# Side-chain edits at the interface of a nanobody and a PIN-domain protein

The target, a predicted nucleic acid-binding PIN-domain protein from Bacteroidota, has the sequence: MNDNVFLDTNILVYSYSFTEKDKQKIARKLIAESNSYISTQVIQELLNTLTKKFGINWDNAKNAARESLQNNSLFVNNEKTIIKACEIAQKYRYSFYDSLIISAAISCNCVMLCSEDLQHGQIIEGKLKIINPFF

The starting binder is a nanobody (VHH): QVQLVESGGGLVQAGGSLRLSCAASGSIFSEAILGWYRQAPGKQRELVAAINPDGRTLYADSVKGRFTISRDNAKNTVYLQMNSLKPGDTAVYYCNLFLLLRYRILDYWGQGTQVTVSS

Backbone model:
């Protein structure tokens, strides 16, 4: 059985990075070799990062989003995910938007959440481990 | 498949030192991320220290400067040197072996060893 893994937004951003080639290789390998999930929030954050931070035009940003949706399973955030995120934020003291990423990962039955920015090794609700894949 | 056996726990006075060891069976040790976690009663298990295959290390803020993780791939053993121990370090310490394989996550845990720091 394939283990489900959830990808935080920065993993997708690195998969398109030409300046961080070692991290790009790791991110692309993770996407290719895992049963990887992303949420609607992750796609929104990817598009914002590509257009606002990197100045990529909307045609190319849309193509990156489409490719990401083809290569990863999508979880659509819903009202249950949002309320669970509040509980996670209260218990673990993450920001709401970080907690919403974690909430989606739990909703996808992921065993691992790949993130550079969250606390490596933290275990959420005894079932989700946060892993920095660049460590 | 992989067995992890911790040793070196015990009772120690505040300010003292202990060295934990964790011996691993199997052939994947050298490729894995090794870690020490701890869990105090009524608290969640937390990462204390990790060491990757290249020897890079990561520490919880609460133990930086006091604890040192190391690995010996020839002996399939990971160590945690704990200095300047405080009563707040009292916990069961668990060894962890983590390896991401193609479509698989290997996440093995030891049985734990008790560390008790008296004031």
């Amino acid at each position: 059985m394939n283990d489900n893994v959830f990808l935080d937004t920065n993993i997708l951003v690195y998969s398109y990075s030409f300046t961080e080639k070692d991290k790009q290789k790791i991110a692309r390998k993770l996407i290719a070799e895992s049963n990887s999930y992303i949420s609607t929030q992750v796609i929104q954050e990817l598009l914002n990062t590509l257009t606002k931070k990197f100045g990529i035009n909307w045609d190319n940003a849309k193509n990156a989003a489409r490719e990401s949706l083809q290569n990863n399973s999508l979880f659509v955030n819903n009202e249950k995910t949002i309320i669970k995120a509040c509980e996670i934020a209260q218990k673990y003291r993450y920001s709401f938007y970080d907690s919403l990423i974690i909430s989606a990962a739990i909703s996808c039955n992921c065993v691992m959440l790949c993130s550079e920015d969250l606390q490596h090794g933290q275990i959420i609700e005894g079932k989700l481990k946060i892993i920095n894949p660049f460590f | 498949q992989v067995q992890l056996v911790e040793s070196g726990g015990g009772l120690v006075q505040a300010g003292g030192s202990l060295r934990l060891s964790c011996a691993a069976s199997g052939s994947i040790f050298s490729e894995a991320i090794l870690g020490w976690y701890r869990q105090a009663p009524g608290k969640q298990r937390e990462l204390v220290a990790a060491i990757n295959p290249d020897g890079r290390t990561l520490y919880a803020d609460s133990v930086k400067g006091r604890f040192t993780i190391s690995r010996d791939n020839a002996k399939n053993t990971v160590y945690l040197q704990m200095n300047s121990l405080k009563p707040g370090d009292t916990a069961v310490y668990y060894c962890n072996l983590f390896l991401l394989l193609r479509y698989r996550i290997l996440d093995y845990w030891g049985q734990g060893t008790q560390v008790t720091v008296s004031s």

Numbering is sequential along each chain and follows no antibody scheme. The nanobody's CDR3 lies across target Asp3, Glu33, Met112 and Lys129. CDR1 and CDR2 gather around the target's C-terminal Phe135, while framework residues meet target Tyr92, His120, Gly121 and Ile123.

All structures and changes in binding are computational predictions, unconfirmed by measurement. Each step edits the baseline, the best design so far, and is compared with it.

## Asn52Tyr

Asn52Tyr is predicted to weaken binding severely. In the baseline, this CDR2 asparagine rests against target Phe135. The variant yields no reliable model of the complex, so crowding by the larger ring is only a possible explanation. Asn52 stays.

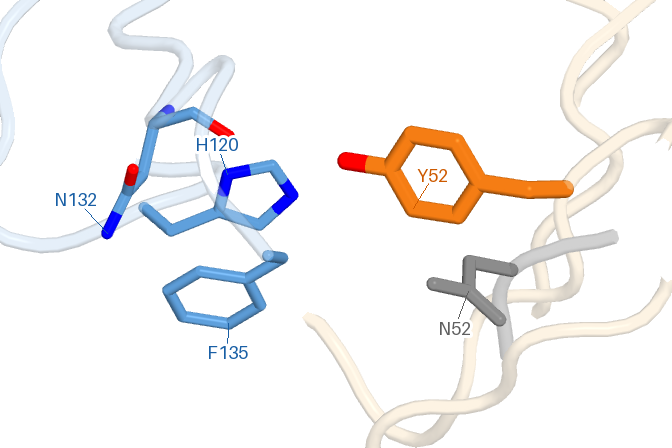
Asn52Tyr beside target His120, Asn132 and Phe135, with the old side chain gray, the new one orange and target residues blue. Here and below, any dashes link polar atoms that lie close in one sampled model; only those that persist from model to model count as bonds in the text.

## Arg104Lys

With Arg104Lys, predicted binding is essentially unchanged. The CDR3 arginine only grazes target Met1 and Asp3, and lysine grazes Asp3 alone. Exchanging positive side chains at so peripheral a position plausibly matters little, and the baseline is retained.

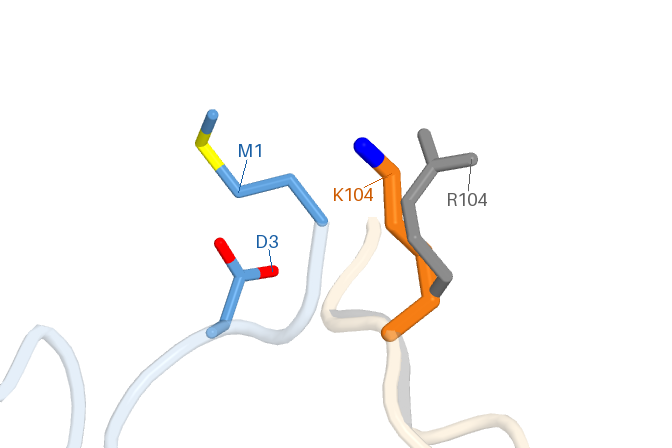
Arg104Lys near target Met1 and Asp3.

## Arg56Ser + Asn96Ile

Arg56Ser + Asn96Ile sharply decreases predicted affinity and is discarded. Binder Arg56 lies against target Phe135 and hydrogen-bonds to the Phe134 backbone, while binder Asn96 hydrogen-bonds to target Lys129. Serine is much shorter than arginine, and isoleucine's side chain cannot hydrogen-bond. Either change could matter, but the variant cannot be placed with confidence.

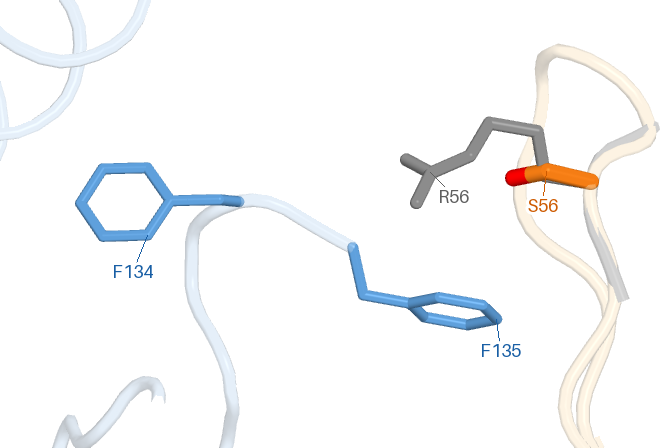
Arg56Ser near target Phe134 and Phe135, with the variant laid onto the earlier design's pose.

## Ala50Ser + Tyr103Ile

Ala50Ser + Tyr103Ile is predicted to be highly damaging. Binder Ala50 sits against target Phe135. Binder Tyr103 contacts target Asn2, Glu33 and Ser34 and pairs its backbone with Asp3 and Glu33. No dependable binding geometry emerges to show which edit is responsible, and neither is kept.

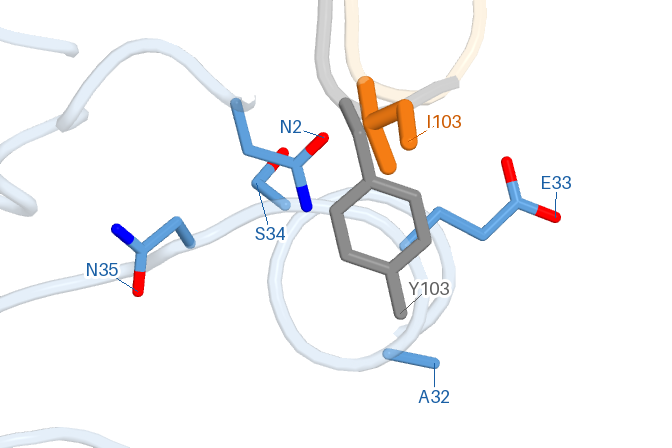
Tyr103Ile beside target Asn2 and Ala32 to Asn35.

## Ile51Tyr

The Ile51Tyr variant is predicted to bind more weakly and is set aside. Both side chains at this CDR2 position scarcely reach target Phe135. A distant hydrogen bond from binder Gln44 to target Tyr92 disappears, but the local contacts do not explain the result.

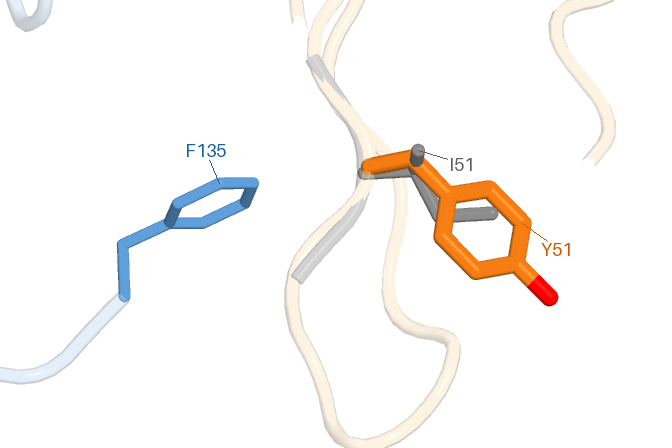
Ile51Tyr near target Phe135.

## Ile51Met + Leu100Tyr

Ile51Met + Leu100Tyr increases predicted affinity, and both edits enter the baseline. Binder Met51 remains marginal to the interface. In CDR3, Tyr100 keeps leucine's contact with target Met112 and also reaches Leu30, suggesting that a larger ring suits this hydrophobic patch, although the edits are not tested separately.

Binder Asn52 also gains a hydrogen bond to the target Phe135 backbone. The Gln44 hydrogen bond is lost again, so it appears dispensable.

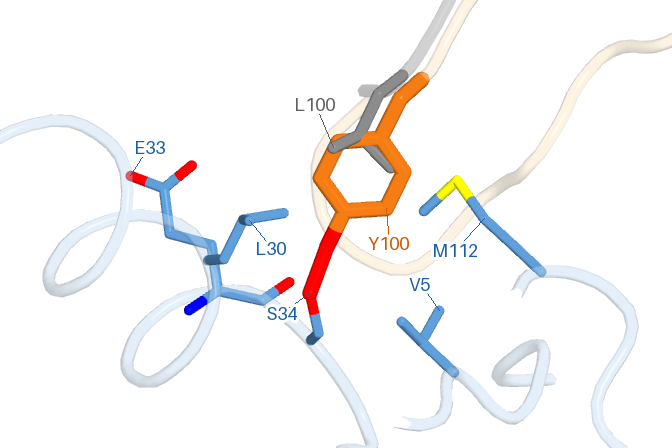
Leu100Tyr among target Val5, Leu30, Glu33, Ser34 and Met112.

## Ile105Phe

Ile105Phe reduces predicted binding, so isoleucine stays. Phenylalanine preserves the backbone hydrogen bond to target Asp3 and the contacts with Val111 and Met112, and extends to Lys129. However, binder Phe98 loses its contact with that lysine, and binder Arg102 loses its salt bridge to target Glu33. The added bulk may displace neighbouring CDR3 residues.

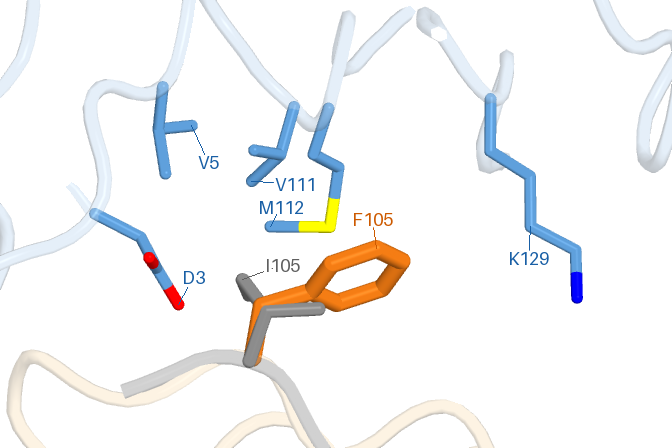
Ile105Phe among target Asp3, Val5, Val111, Met112 and Lys129.

## Ala50Tyr + Arg102Lys

Ala50Tyr + Arg102Lys is predicted to weaken binding greatly and is not adopted. Binder Tyr50 still meets target Phe135 and adds a hydrogen bond to His120, but binder Leu47 loses contact with that histidine. Binder Lys102 touches target Glu33 without arginine's salt bridge. Crowding at position 50 or the lost charge pair may outweigh the new bond.

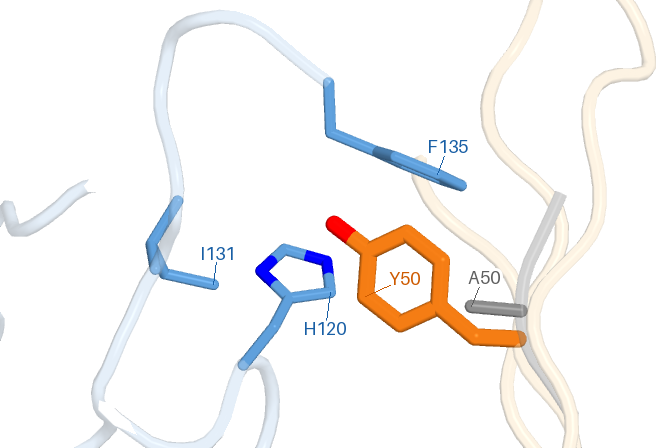
Ala50Tyr beside target His120, Ile131 and Phe135.

## Ile33Glu

Ile33Glu is predicted to strengthen binding and is carried forward. In the baseline, this CDR1 isoleucine only brushes target Phe135. Glutamate lies against both Phe135 and His120 and hydrogen-bonds to the histidine. Its reach and its carboxylate, a natural partner for an imidazole NH, probably account for the gain.

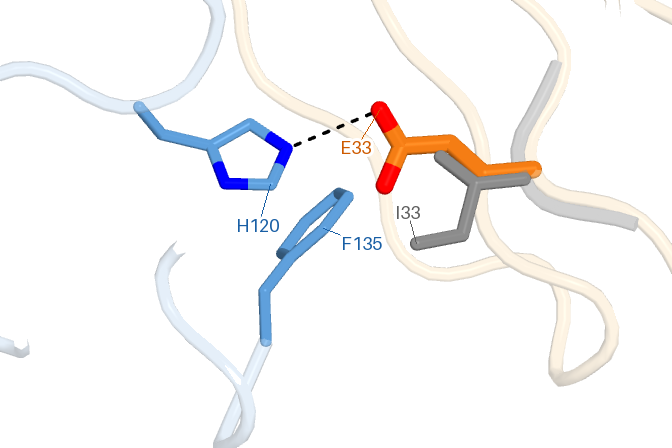
Binder edit Ile33Glu beside target His120 and Phe135.

## Arg56Lys + Tyr103Arg

Arg56Lys + Tyr103Arg is predicted to be tolerated, with no clear gain, and the baseline stands. Binder Lys56 stays against target Phe135 but loses the hydrogen bond to its backbone. Binder Arg103 retains contacts with target Asn2, Glu33 and Ser34 and the backbone pairing with Asp3. Position 103 therefore seems not to require an aromatic ring.

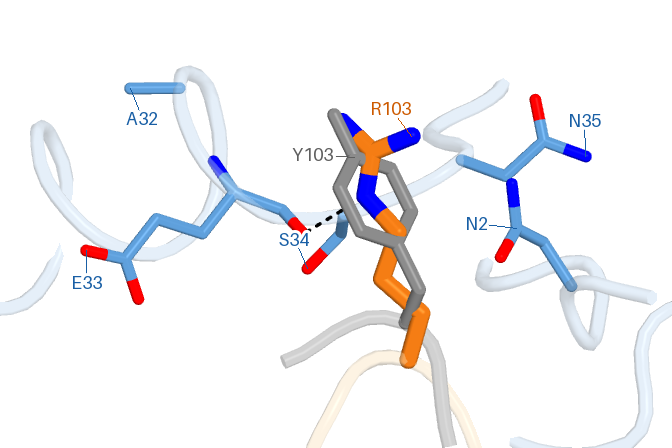
Tyr103Arg beside target Asn2 and Ala32 to Asn35.

## Arg102Ser + Tyr103Leu

Arg102Ser + Tyr103Leu leaves predicted affinity about the same and is not taken up. Binder Ser102 gives up the salt bridge to target Glu33, while Leu103 preserves the backbone pairing with target Asp3 and Glu33. The salt bridge appears expendable, which casts more suspicion on Ala50Tyr in the earlier pair.

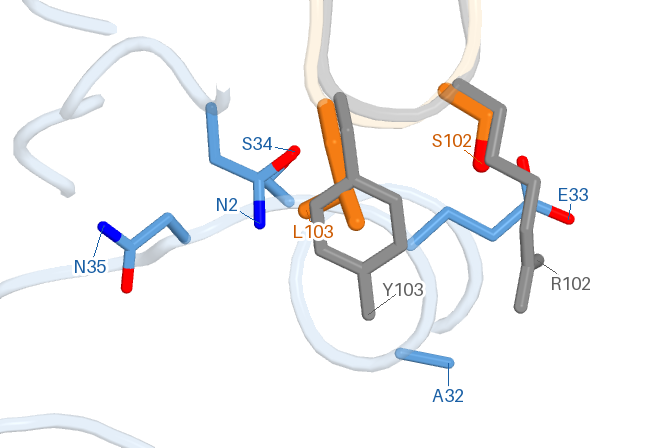
Arg102Ser + Tyr103Leu beside target Asn2 and Ala32 to Asn35.

## Ile105Leu + Asp107Ser

Predicted affinity for the Ile105Leu + Asp107Ser variant decreases, and the baseline is kept. Binder Leu105 retains the backbone bond to target Asp3 and the contact with Val111, but neither it nor binder Phe98 now rests on Met112. Binder Ser107 makes no stable contact, whereas aspartate forms a salt bridge with target Lys129. Poorer hydrophobic fit and the missing charge could both contribute.

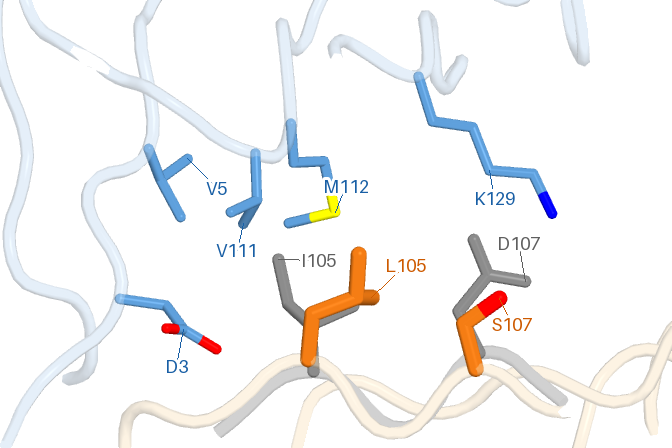
Ile105Leu + Asp107Ser near target Asp3, Val5, Val111, Met112 and Lys129.

## Tyr103Gly + Ile105Val

The Tyr103Gly + Ile105Val variant is predicted to bind more tightly and becomes the baseline. Binder Gly103 keeps only the backbone pairing with target Asp3. Binder Val105, β-branched like isoleucine, holds its own backbone bond to Asp3 and still contacts Val111 and Met112.

Nearby, binder Tyr100 reaches target Val5, and binder Arg104 hydrogen-bonds to the target Met1 backbone. Smaller residues may let the loop settle more favourably, though neither edit can be credited alone.

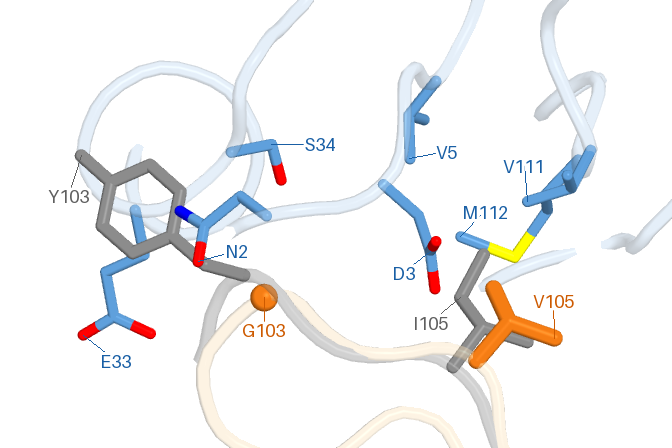
Tyr103Gly + Ile105Val among target Asn2, Asp3, Val5, Glu33, Ser34, Val111 and Met112.

## Glu33Tyr + Gly103Tyr

With Glu33Tyr + Gly103Tyr, predicted binding is reduced, and both edits are dropped. Binder Tyr33 contacts target His120, Ile131 and Phe135 but lacks glutamate's hydrogen bond, and binder Ala50 loses contact with Phe135. Tyr103 recovers its contacts around target Glu33. Broader contact apparently does not compensate for the lost His120 bond, the lost glycine flexibility, or both.

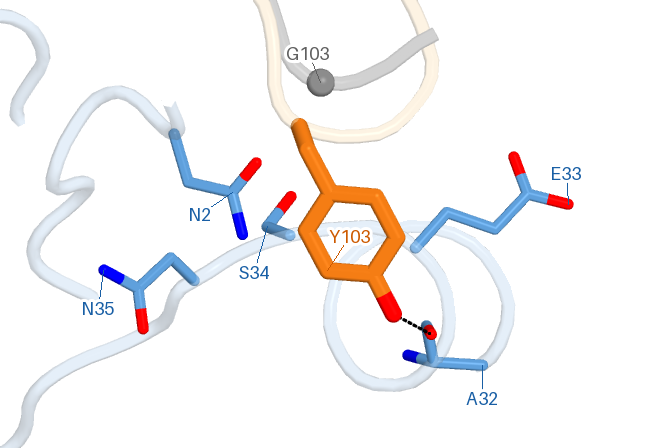
Gly103Tyr beside target Asn2 and Ala32 to Asn35.

## Phe98Val + Arg104Tyr

Phe98Val + Arg104Tyr is predicted to weaken binding substantially and is not retained. Binder Phe98 spans target Met112, Lys129 and Ile131, whereas valine hardly reaches Lys129. Binder Tyr104 rests on target Asp3 but forfeits the Met1 hydrogen bond. Binder Tyr100 also shifts from target Val5, Leu30 and Ser34 toward Ile131. An underfilled hydrophobic centre is a plausible cause, though the position 104 edit may contribute.

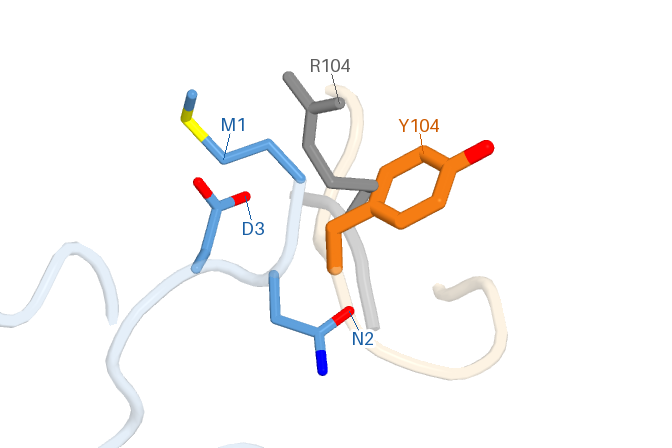
Arg104Tyr near target Met1, Asn2 and Asp3.

## The resulting design and the target's preferences

The best design carries Ile33Glu + Ile51Met + Leu100Tyr + Tyr103Gly + Ile105Val. Its interface is modelled confidently, and it is predicted to bind far more tightly than the starting nanobody.

Its sequence is: QVQLVESGGGLVQAGGSLRLSCAASGSIFSEAELGWYRQAPGKQRELVAAMNPDGRTLYADSVKGRFTISRDNAKNTVYLQMNSLKPGDTAVYYCNLFLYLRGRVLDYWGQGTQVTVSS

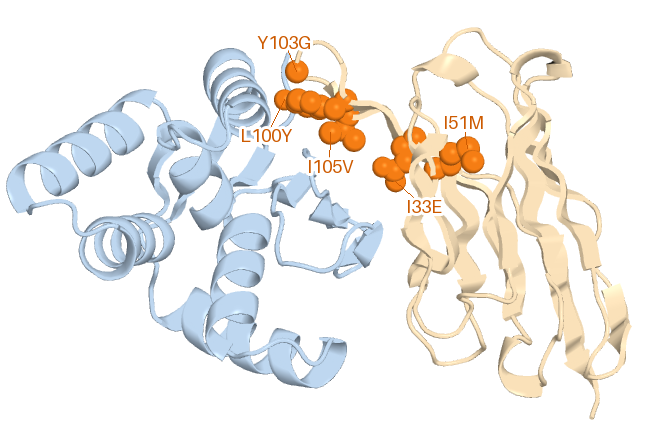
The final complex, with the target pale blue, the binder pale orange and side chains that differ from the start shown as orange spheres.

The predictions favour aromatic residues at binder positions 98 and 100, covering target Val5, Leu30, Met112 and Ile131, beside a compact β-branched residue at 105. CDR3 backbone bonds to target Asp3 persist, while the side chains at 102 and 103 appear adaptable, with glycine at 103 in the best design.

Favoured designs also pair binder Glu33 with target His120, and binder Asn96 and Asp107 with target Lys129. They surround target Phe135 with Ala50, Asn52, Leu58 and a long basic residue at 56. Framework Tyr37 and Trp109 cover target Ile123, although neither is varied here.

The predictions disfavour tyrosine at binder positions 51 and 52 and phenylalanine at 105. On the less direct evidence of paired edits, they also argue against replacing Ala50, shrinking Phe98 or removing the polar partners of target His120 and Lys129.